# Designing a minibinder against a MarR family regulator

The target was a MarR family DNA-binding transcriptional regulator from the Terrabacteria group.

Target sequence, possibly a single domain: MKDIINMDEIKAIDEIYHEIVFASQRGDIGIFTDKLKGVTTIEISILEIIHKNPDIILREIVNILGIPNSTLTNAINRLEKRNLVNRTISKRDKRSFGLELTQEGKLAQKEHKNGEKLLWQKLLNPLEKEERTVFLRCLRKIANNLKETNPKASY

Starting binder: MSEENRRIFREGERILRALLAGDESVTDEEVDAIIEAMQNAPYAGPFFRLVLALIQSQFRKRKKRRQ

Computed backbone of the complex, before any changes:
């Protein structure tokens, strides 16, 4: 028997989703500290990419993020001014700068990941173990469906 | 979280809904503007990043269909 998702279910999901999103953006759940103050959304993505990919060059980040080269360059300049990223001479391509996190950049990235961990801990805390297991299974089904419909949309 | 960031997020969601619905009255310039605003907004957690990623994905699909 095919089950039709009704409008009451859609309305409930939309309302609950917005409550979660706005609560997560407020300082009450905000677990990010002064190290991340003023860091923009694209800058966080860049720090994460550099952390996961030592010796990455600018061209590779442009390809991963799908952003204009000038947008990346401006973000890198801001990260350098904050002492979070250094430009290096790439050992793989002397025509491009290599990028690395400074010690302060490594601490900022660690704080970013810890903040996301604490956020998820806070969000999942009221759930019993069995409920968390079901939640993860449902999320995996949703994620798999999205990969099948758009296998190239990865950020 | 600033009121400006909440405004940006709500506008991002409006744009995402329009893209999902195939609403052509939302212009490419409007989509580009919200993408840029969200990219440059102070970091506001993984849900903000998720909405931005979804807008970019749907915008790419829209451009591909037009070409």
């Amino acid at each position: 028997m095919k089950d039709i998702i009704n409008m009451d279910e859609i309305k409930a999901i939309d309302e609950i989703y917005h409550e979660i999103v706005f609560a997560s953006q407020r300082g009450d759940i905000g677990i990010f500290t002064d190290k991340l103050k003023g860091v923009t959304t694209i800058e966080i993505s860049i720090l994460e990419i550099i952390h996961k990919n030592p010796d990455i060059i600018l061209r590779e980040i442009v390809n991963i993020l799908g952003i204009p080269n000038s947008t990346l360059t401006n973000a890198i300049n801001r990260l350098e001014k904050r002492n979070l990223v250094n430009r290096t001479i790439s050992k793989r391509d002397k025509r491009s700068f290599g990028l690395e996190l400074t010690q302060e950049g490594k601490l900022a990235q660690k704080e970013h990941k810890n903040g996301e961990k604490l956020l998820w801990q806070k969000l999942l805390n009221p759930l019993e173990k069995e409920e968390r297991t079901v939640f993860l299974r449902c999320l995996r089904k949703i994620a798999n469906n999205l990969k099948e419909t758009n296998p190239k949309a990865s950020y | 979280m600033s009121e400006e960031n909440r405004r940006i997020f709500r506008e991002g969601e409006r744009i995402l809904r329009a893209l999902l619905a195939g609403d052509e009255s939302v212009t490419d310039e409007e989509v580009d503007a919200i993408i840029e605003a969200m990219q440059n907004a102070p970091y506001a957690g993984p849900f903000f990043r998720l909405v931005l990623a979804l807008i970019q994905s749907q915008f790419r699909k829209r451009k591909k269909r037009r070409q």

All structures and binding changes described here were computed, and none was observed experimentally.

## Helix 2 and its surroundings

Round 1 paired p.Asn5Gln with p.Asn40Gln, and predicted affinity rose. Binder position 5, in helix 1, had no stable contact either way. In helix 2, Asn40 had only grazed the target's Thr40 and Arg78, whereas the longer Gln40 hydrogen-bonded to Arg78. That extra reach plausibly explained the gain, and both substitutions entered the running best.

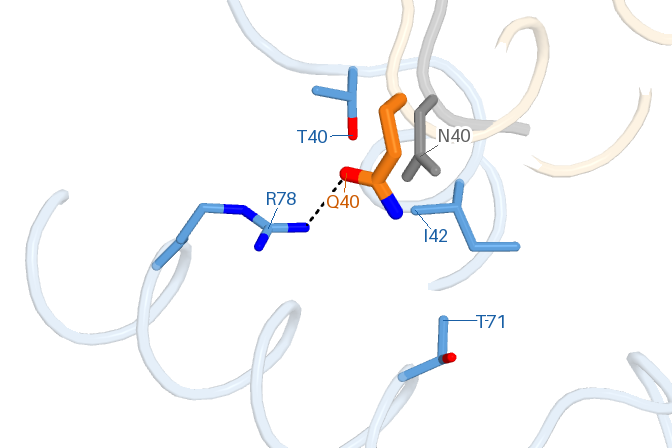
The p.Asn40Gln site (old side chain gray, new one orange) with target Thr40, Ile42, Thr71 and Arg78 in blue. Throughout, dashed lines are the polar contacts of just the one model drawn; only those that persist from model to model count as bonds in the text.

Round 2, p.Pro42Gln with p.Tyr43His, ranked far lower. In the binder's loop after helix 2, Pro42 had made only glancing contact, but Tyr43 had nestled against target Phe32, Ile44 and His112 and hydrogen-bonded to Glu116. The variant could not be placed reliably, so any explanation is tentative: histidine may have been too short, or the loop may have needed proline's rigidity.

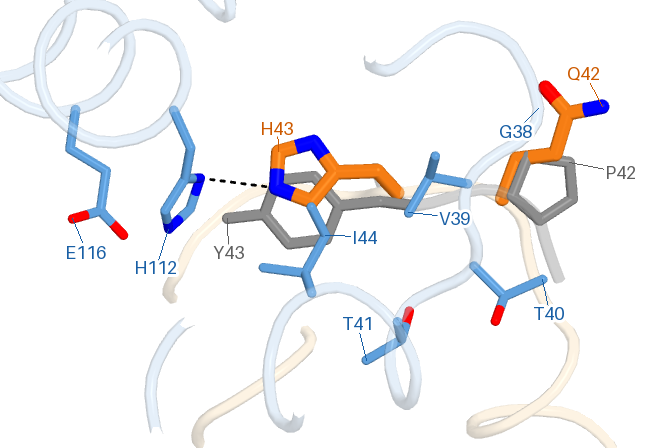
Substitutions p.Pro42Gln and p.Tyr43His near target Val39, Ile44, His112 and Glu116.

With p.Glu13Asp and p.Leu52Phe in round 3, predicted affinity fell sharply. The binder's Glu13, in helix 1, had hydrogen-bonded to target His18, while Leu52, in helix 3, had brushed target Thr41. A shorter acid might miss its partner and a bulky ring might crowd the interface, but no trustworthy model of the complex emerged.

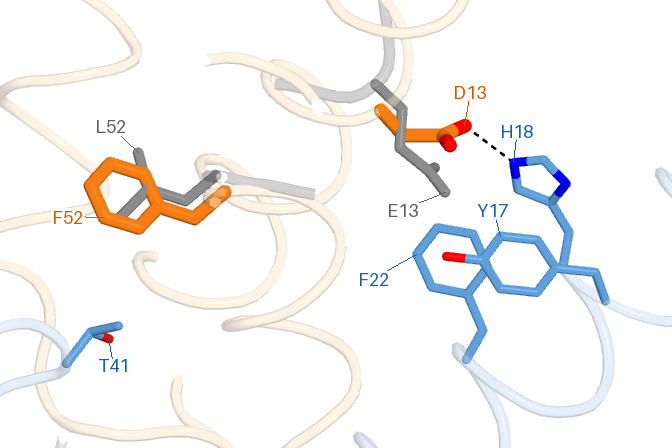
Substitutions p.Glu13Asp and p.Leu52Phe with target Tyr17, His18, Phe22 and Thr41.

Round 4 tried p.Gln40Thr and p.Arg49Leu, and the predicted effect was strongly negative. Binder Arg49, in helix 3, had formed salt bridges with target Glu48 and Glu116, which leucine cannot do. Threonine was also probably too short to reach target Arg78. These remained chemical inferences, since the binding geometry was uncertain.

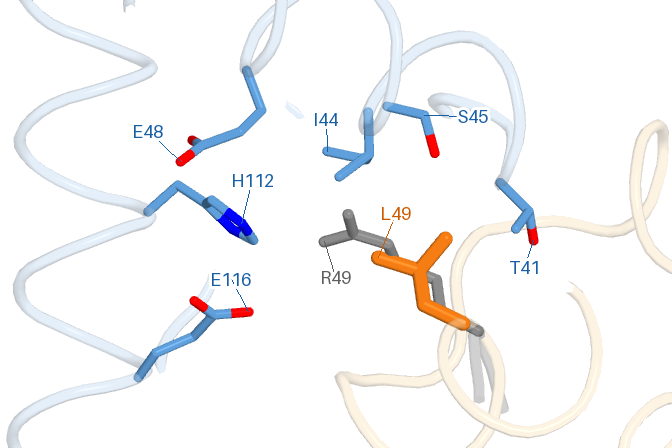
The p.Arg49Leu site with target Ser45, Glu48 and Glu116.

In round 5, p.Gln39Trp and p.Arg60Ala were predicted to stabilize the complex greatly. Binder Gln39, in helix 2, had contacted only target Ile42. Trp39 kept that backbone hydrogen bond, added one to Thr41, and spread its ring across the target's Thr41, Ile42, Leu65 and Ile67. Binder Gln56 also gained hydrogen bonds to the backbone of target Leu65 and Gly66.

Alanine at binder position 60 merely gave up a faint contact with target Gly66, so covering the hydrophobic patch seemed the likelier source of the gain. Both substitutions were carried into the running best.

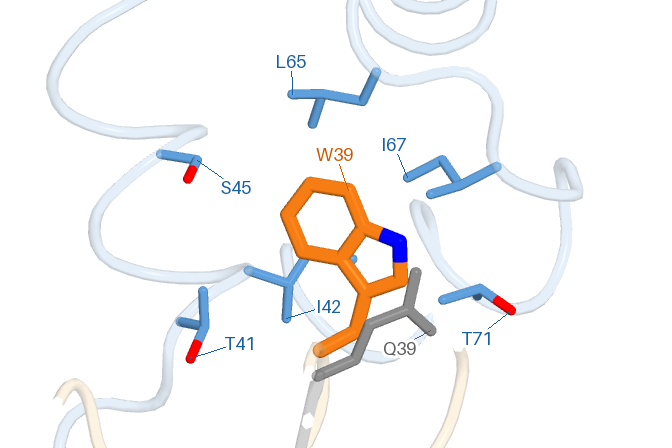
The p.Gln39Trp site with target Thr41, Ile42, Leu65 and Ile67.

## Helix 1 and the aromatic side chains

Round 6 brought p.Arg6Leu and p.Phe9Tyr to helix 1, and predicted affinity was essentially unchanged. Leu6 met target Phe22, where arginine had made no lasting contact. Tyr9 preserved phenylalanine's contact with target Val21 and added a hydrogen bond to Tyr17. The contacts did not explain why these additions earned nothing, and neither substitution was kept.

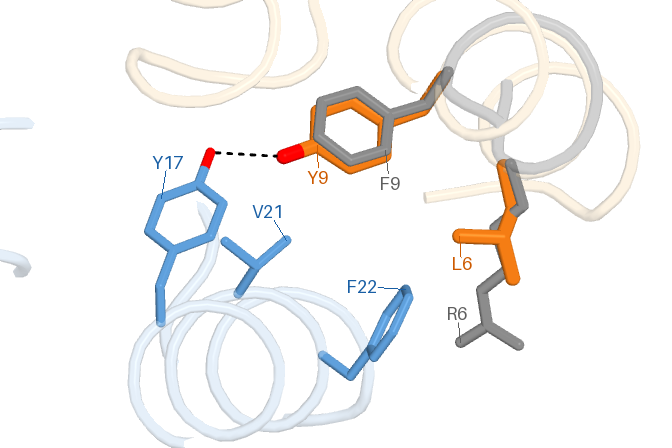
Substitutions p.Arg6Leu and p.Phe9Tyr beside target Tyr17, Val21 and Phe22.

Predicted affinity was much lower with round 7's p.Tyr43His and p.Phe47Lys. Binder Phe47, in helix 3, had rested against target Ile20, Val21 and Leu123, an oily surface poorly suited to a charged lysine. As in round 2, the His43 variant had no dependable placement, and the two substitutions could not be judged separately.

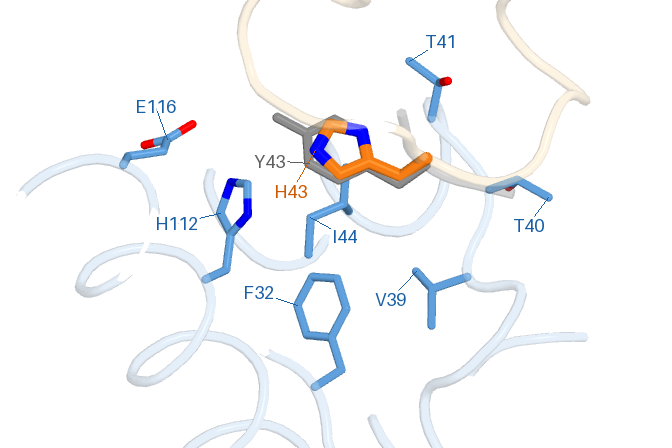
The p.Tyr43His site with target Phe32, Ile44, His112 and Glu116.

Round 8 combined p.Trp39Phe with p.Arg49Glu and ranked far below the running best. Phe39 still reached target Ile42, Leu65 and Ile67, though its smaller ring no longer lay against Thr41. Glu49 put a negative charge beside target Glu48 and Glu116. Trading salt bridges for repulsion was probably the larger cost.

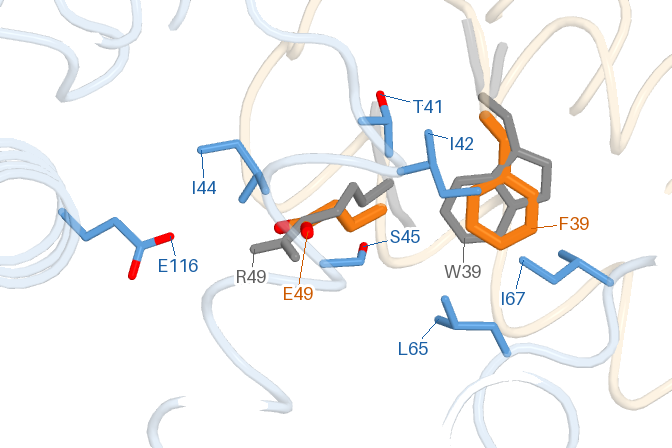
Substitutions p.Trp39Phe and p.Arg49Glu with target Ile42, Leu65, Ile67 and Glu116.

For round 9, p.Glu3Pro accompanied the reversion p.Trp39Gln, and predicted affinity fell steeply. Binder position 3 stayed clear of the target. Gln39 retreated to contacting target Ile42 alone, and binder Gln56 lost its backbone partners. This mirror image of round 5 supported a central role for tryptophan, although proline may also have disturbed helix 1.

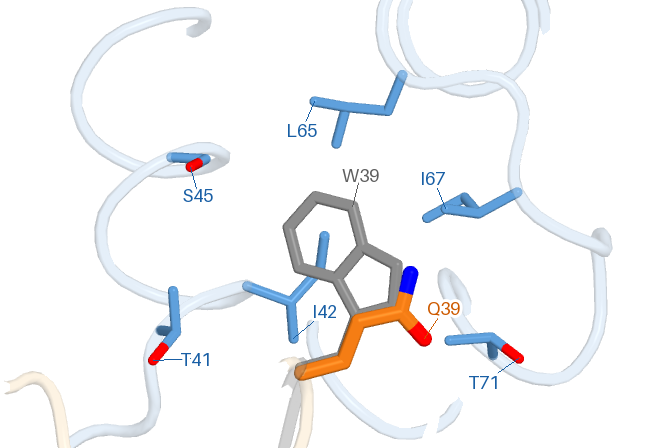
The p.Trp39Gln site with target Thr41, Ile42, Leu65 and Ile67.

## Helix 3 and its neighbours

Round 10 introduced p.Leu52Ile and p.Gln56Glu, which were predicted to destabilize the complex substantially. Ile52 skimmed target Thr41 just as leucine had. Glu56, however, lost the hydrogen bonds to the backbone of target Leu65 and Gly66. Glutamine's amide can donate hydrogen bonds to backbone carbonyls and a charged glutamate cannot, which likely mattered here.

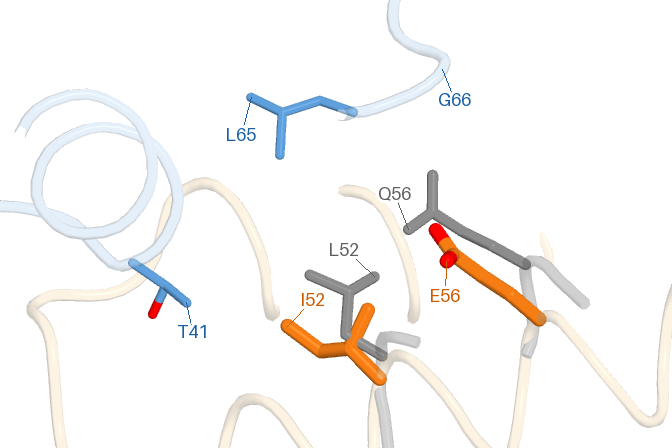
Substitutions p.Leu52Ile and p.Gln56Glu with target Thr41, Leu65 and Gly66.

The design carrying p.Phe47Met and p.Phe48Tyr in round 11 ranked lower. Met47 retained target Ile20 and Val21 but exchanged Leu123 for Tyr17, while binder position 48 remained marginal with either ring. A flexible methionine may have filled the hydrophobic site less well than phenylalanine.

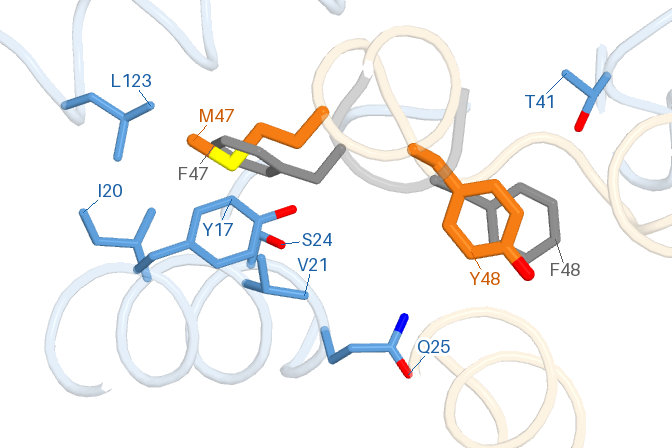
Substitutions p.Phe47Met and p.Phe48Tyr with target Tyr17, Ile20, Val21, Thr41 and Leu123.

Round 12 made p.Trp39Leu and p.Pro42Glu, with a large negative predicted effect. Leu39 held the backbone hydrogen bonds, but its side chain engaged only target Ile42, leaving Leu65 and Ile67 behind. Binder Gln56 also let go of target Gly66. Glu42 found a new hydrogen bond to the backbone of target Gly38, apparently too little to compensate.

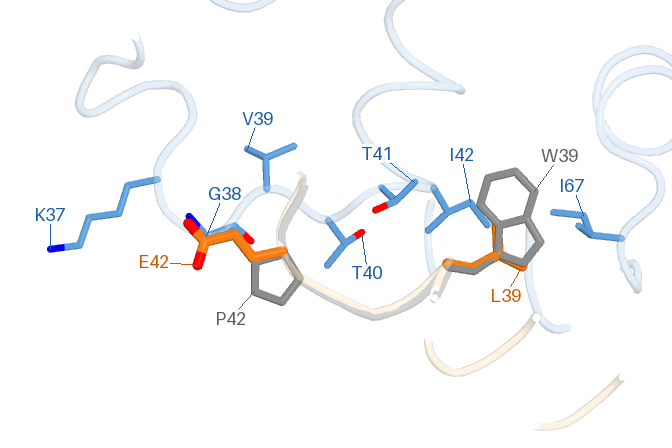
Substitutions p.Trp39Leu and p.Pro42Glu with target Gly38, Thr41, Ile42 and Ile67.

When round 13 joined p.Trp39Leu to p.Arg49Met, predicted affinity was again far lower. Leu39 fell short as before. Met49, long but uncharged, lost the salt bridges and the hydrogen bond to target Ser45, keeping only weak contacts. Length alone seemed unable to replace arginine, though leucine clouded the comparison.

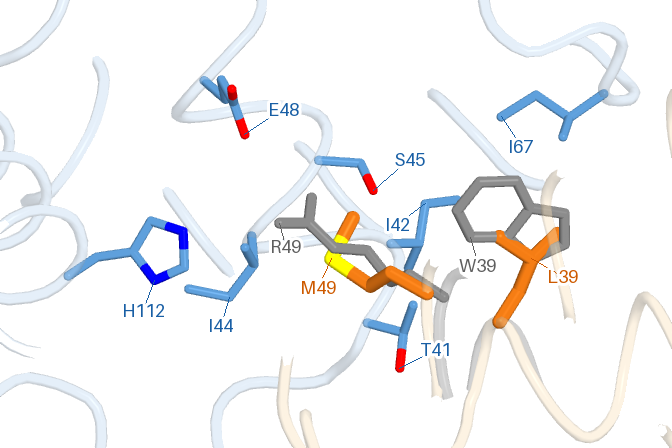
Substitutions p.Trp39Leu and p.Arg49Met with target Ile42, Ser45, Glu48 and Ile67.

Round 14, p.Trp39Leu with p.Arg49Glu, was predicted to destabilize the complex severely. Leu39 contacted only target Ile42, and Glu49 again faced the like charges of target Glu48 and Glu116. Binder Arg6 and Arg10 picked up contacts with target Phe22, which evidently did not offset those losses.

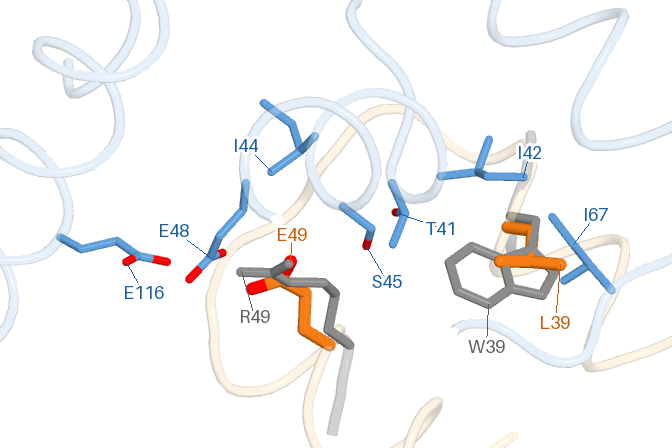
Substitutions p.Trp39Leu and p.Arg49Glu with target Ile42, Glu48, Ile67 and Glu116.

Round 15 trimmed helix 3 with p.Phe48Ala and p.Leu52Val, and predicted affinity fell. Both original side chains had touched target Thr41 only lightly, and neither replacement reached it. Hydrogen bonds from binder Met1 to target Gln25 and from binder Met38 to target Thr41 also disappeared. The larger residues may therefore have helped hold the binder in shape.

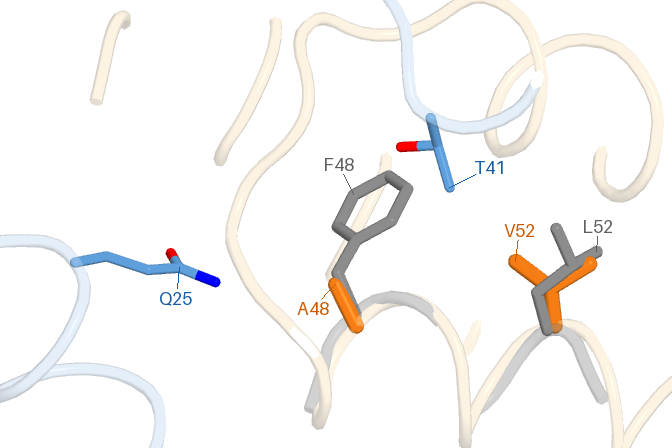
Substitutions p.Phe48Ala and p.Leu52Val with target Gln25 and Thr41.

## The loop and the polar contacts

In round 16, p.Tyr43Arg plus p.Arg49Lys ranked much lower. Arg43 kept target Phe32, Ile44 and the Val39 backbone bond, and gained Leu36 and a hydrogen bond to the Ile31 backbone, but lost Thr41, His112 and Glu116. Lys49 preserved the salt bridges while switching its hydrogen bond from target Ser45 to His112. With that charge conserved, the missing tyrosine was the stronger suspect.

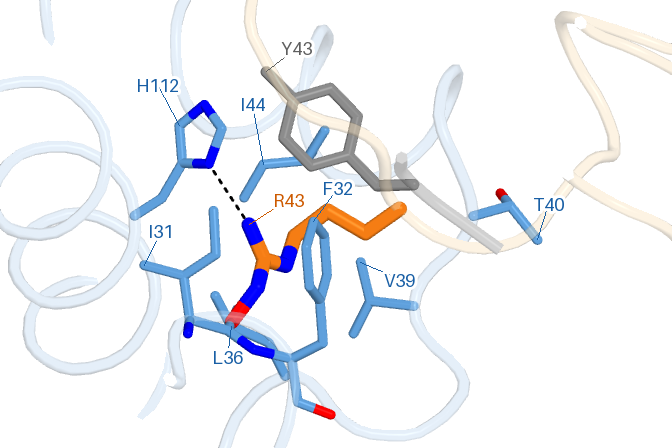
The p.Tyr43Arg site with target Ile31, Phe32, Leu36, Ile44 and His112.

Round 17 tested p.Tyr43Lys and p.Ser57Asn, and predicted affinity was far lower. Binder position 57 stayed in slight contact with target Asn150. Lys43 lay along target Phe32, Leu36, Ile44 and His112 but made no hydrogen bond to Glu116, and binder Arg49 lost its salt bridge to that same residue. Tyrosine's ring and hydroxyl appeared to organize this site in a way a flexible cation could not.

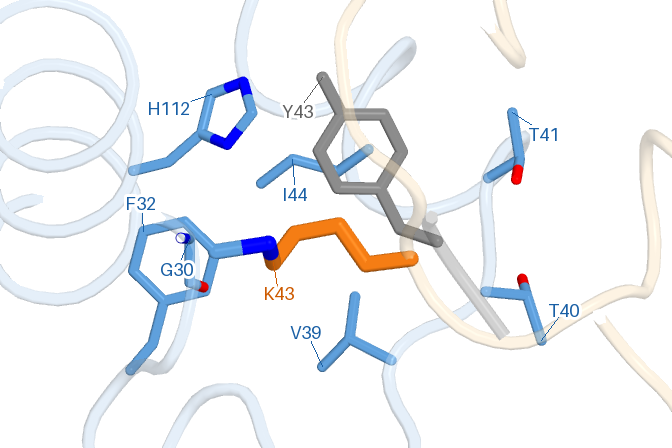
The p.Tyr43Lys site with target Phe32, Val39, Ile44 and His112.

For p.Glu13Val and p.Gln40Ala in round 18, the predicted effect was negative. Val13 leaned against target His18 but could not hydrogen-bond to it, and Ala40 gave up target Arg78. Backbone bonds from binder Met1 to target Gln25 and from binder Trp39 to target Thr41 went too. Either missing polar side chain could have contributed.

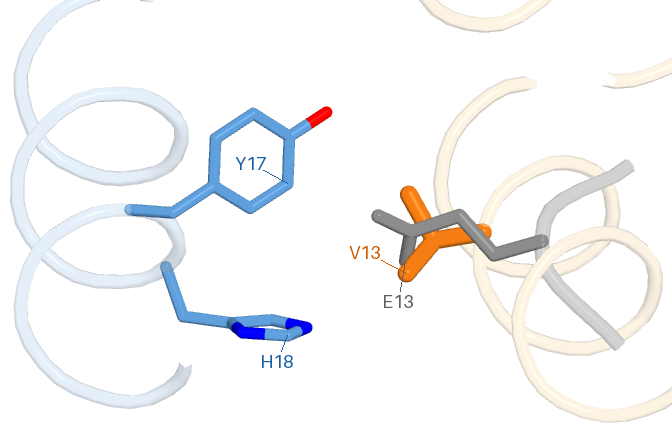
The p.Glu13Val site beside target Tyr17 and His18.

## The whole interface

The best design overall came from round 5 and carried p.Asn5Gln, p.Gln39Trp, p.Asn40Gln and p.Arg60Ala. Its predicted affinity was far higher than the starting binder's, and its interface was modelled with confidence.

Final binder: MSEEQRRIFREGERILRALLAGDESVTDEEVDAIIEAMWQAPYAGPFFRLVLALIQSQFAKRKKRRQ

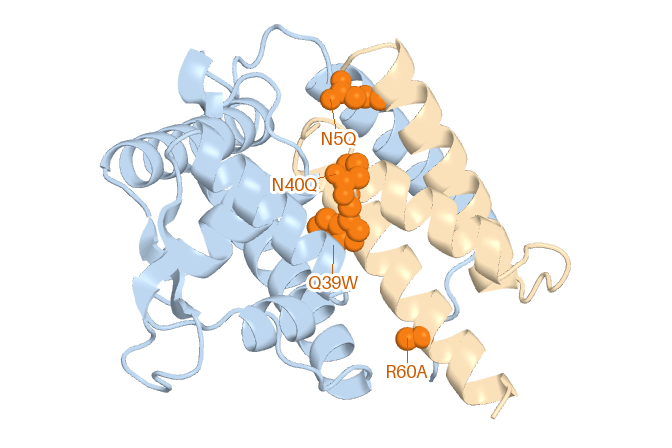
The final complex, with the target pale blue, the binder pale orange and side chains that differ from the start as orange spheres.

Because substitutions came in pairs, each position's role is an inference. The predictions favored tryptophan at binder position 39, broad enough to span target Thr41, Ile42, Leu65 and Ile67. They favored tyrosine at 43, with its ring against target Phe32, Ile44 and His112 and its hydroxyl at Glu116, and phenylalanine at 47 against target Ile20, Val21 and Leu123.

Among the binder's polar residues, they favored arginine at 49 facing target Glu48 and Glu116, and glutamine at 56 for the target backbone at Leu65 and Gly66. More tentatively, they preferred Gln40 for target Arg78 and Glu13 for target His18. Extra contacts from binder positions 6 and 9 brought no predicted benefit.

The predictions argued against smaller side chains at binder position 39, histidine or a cation at 43, neutral or acidic residues at 49, an acid at 56, and trimming 48 and 52 together.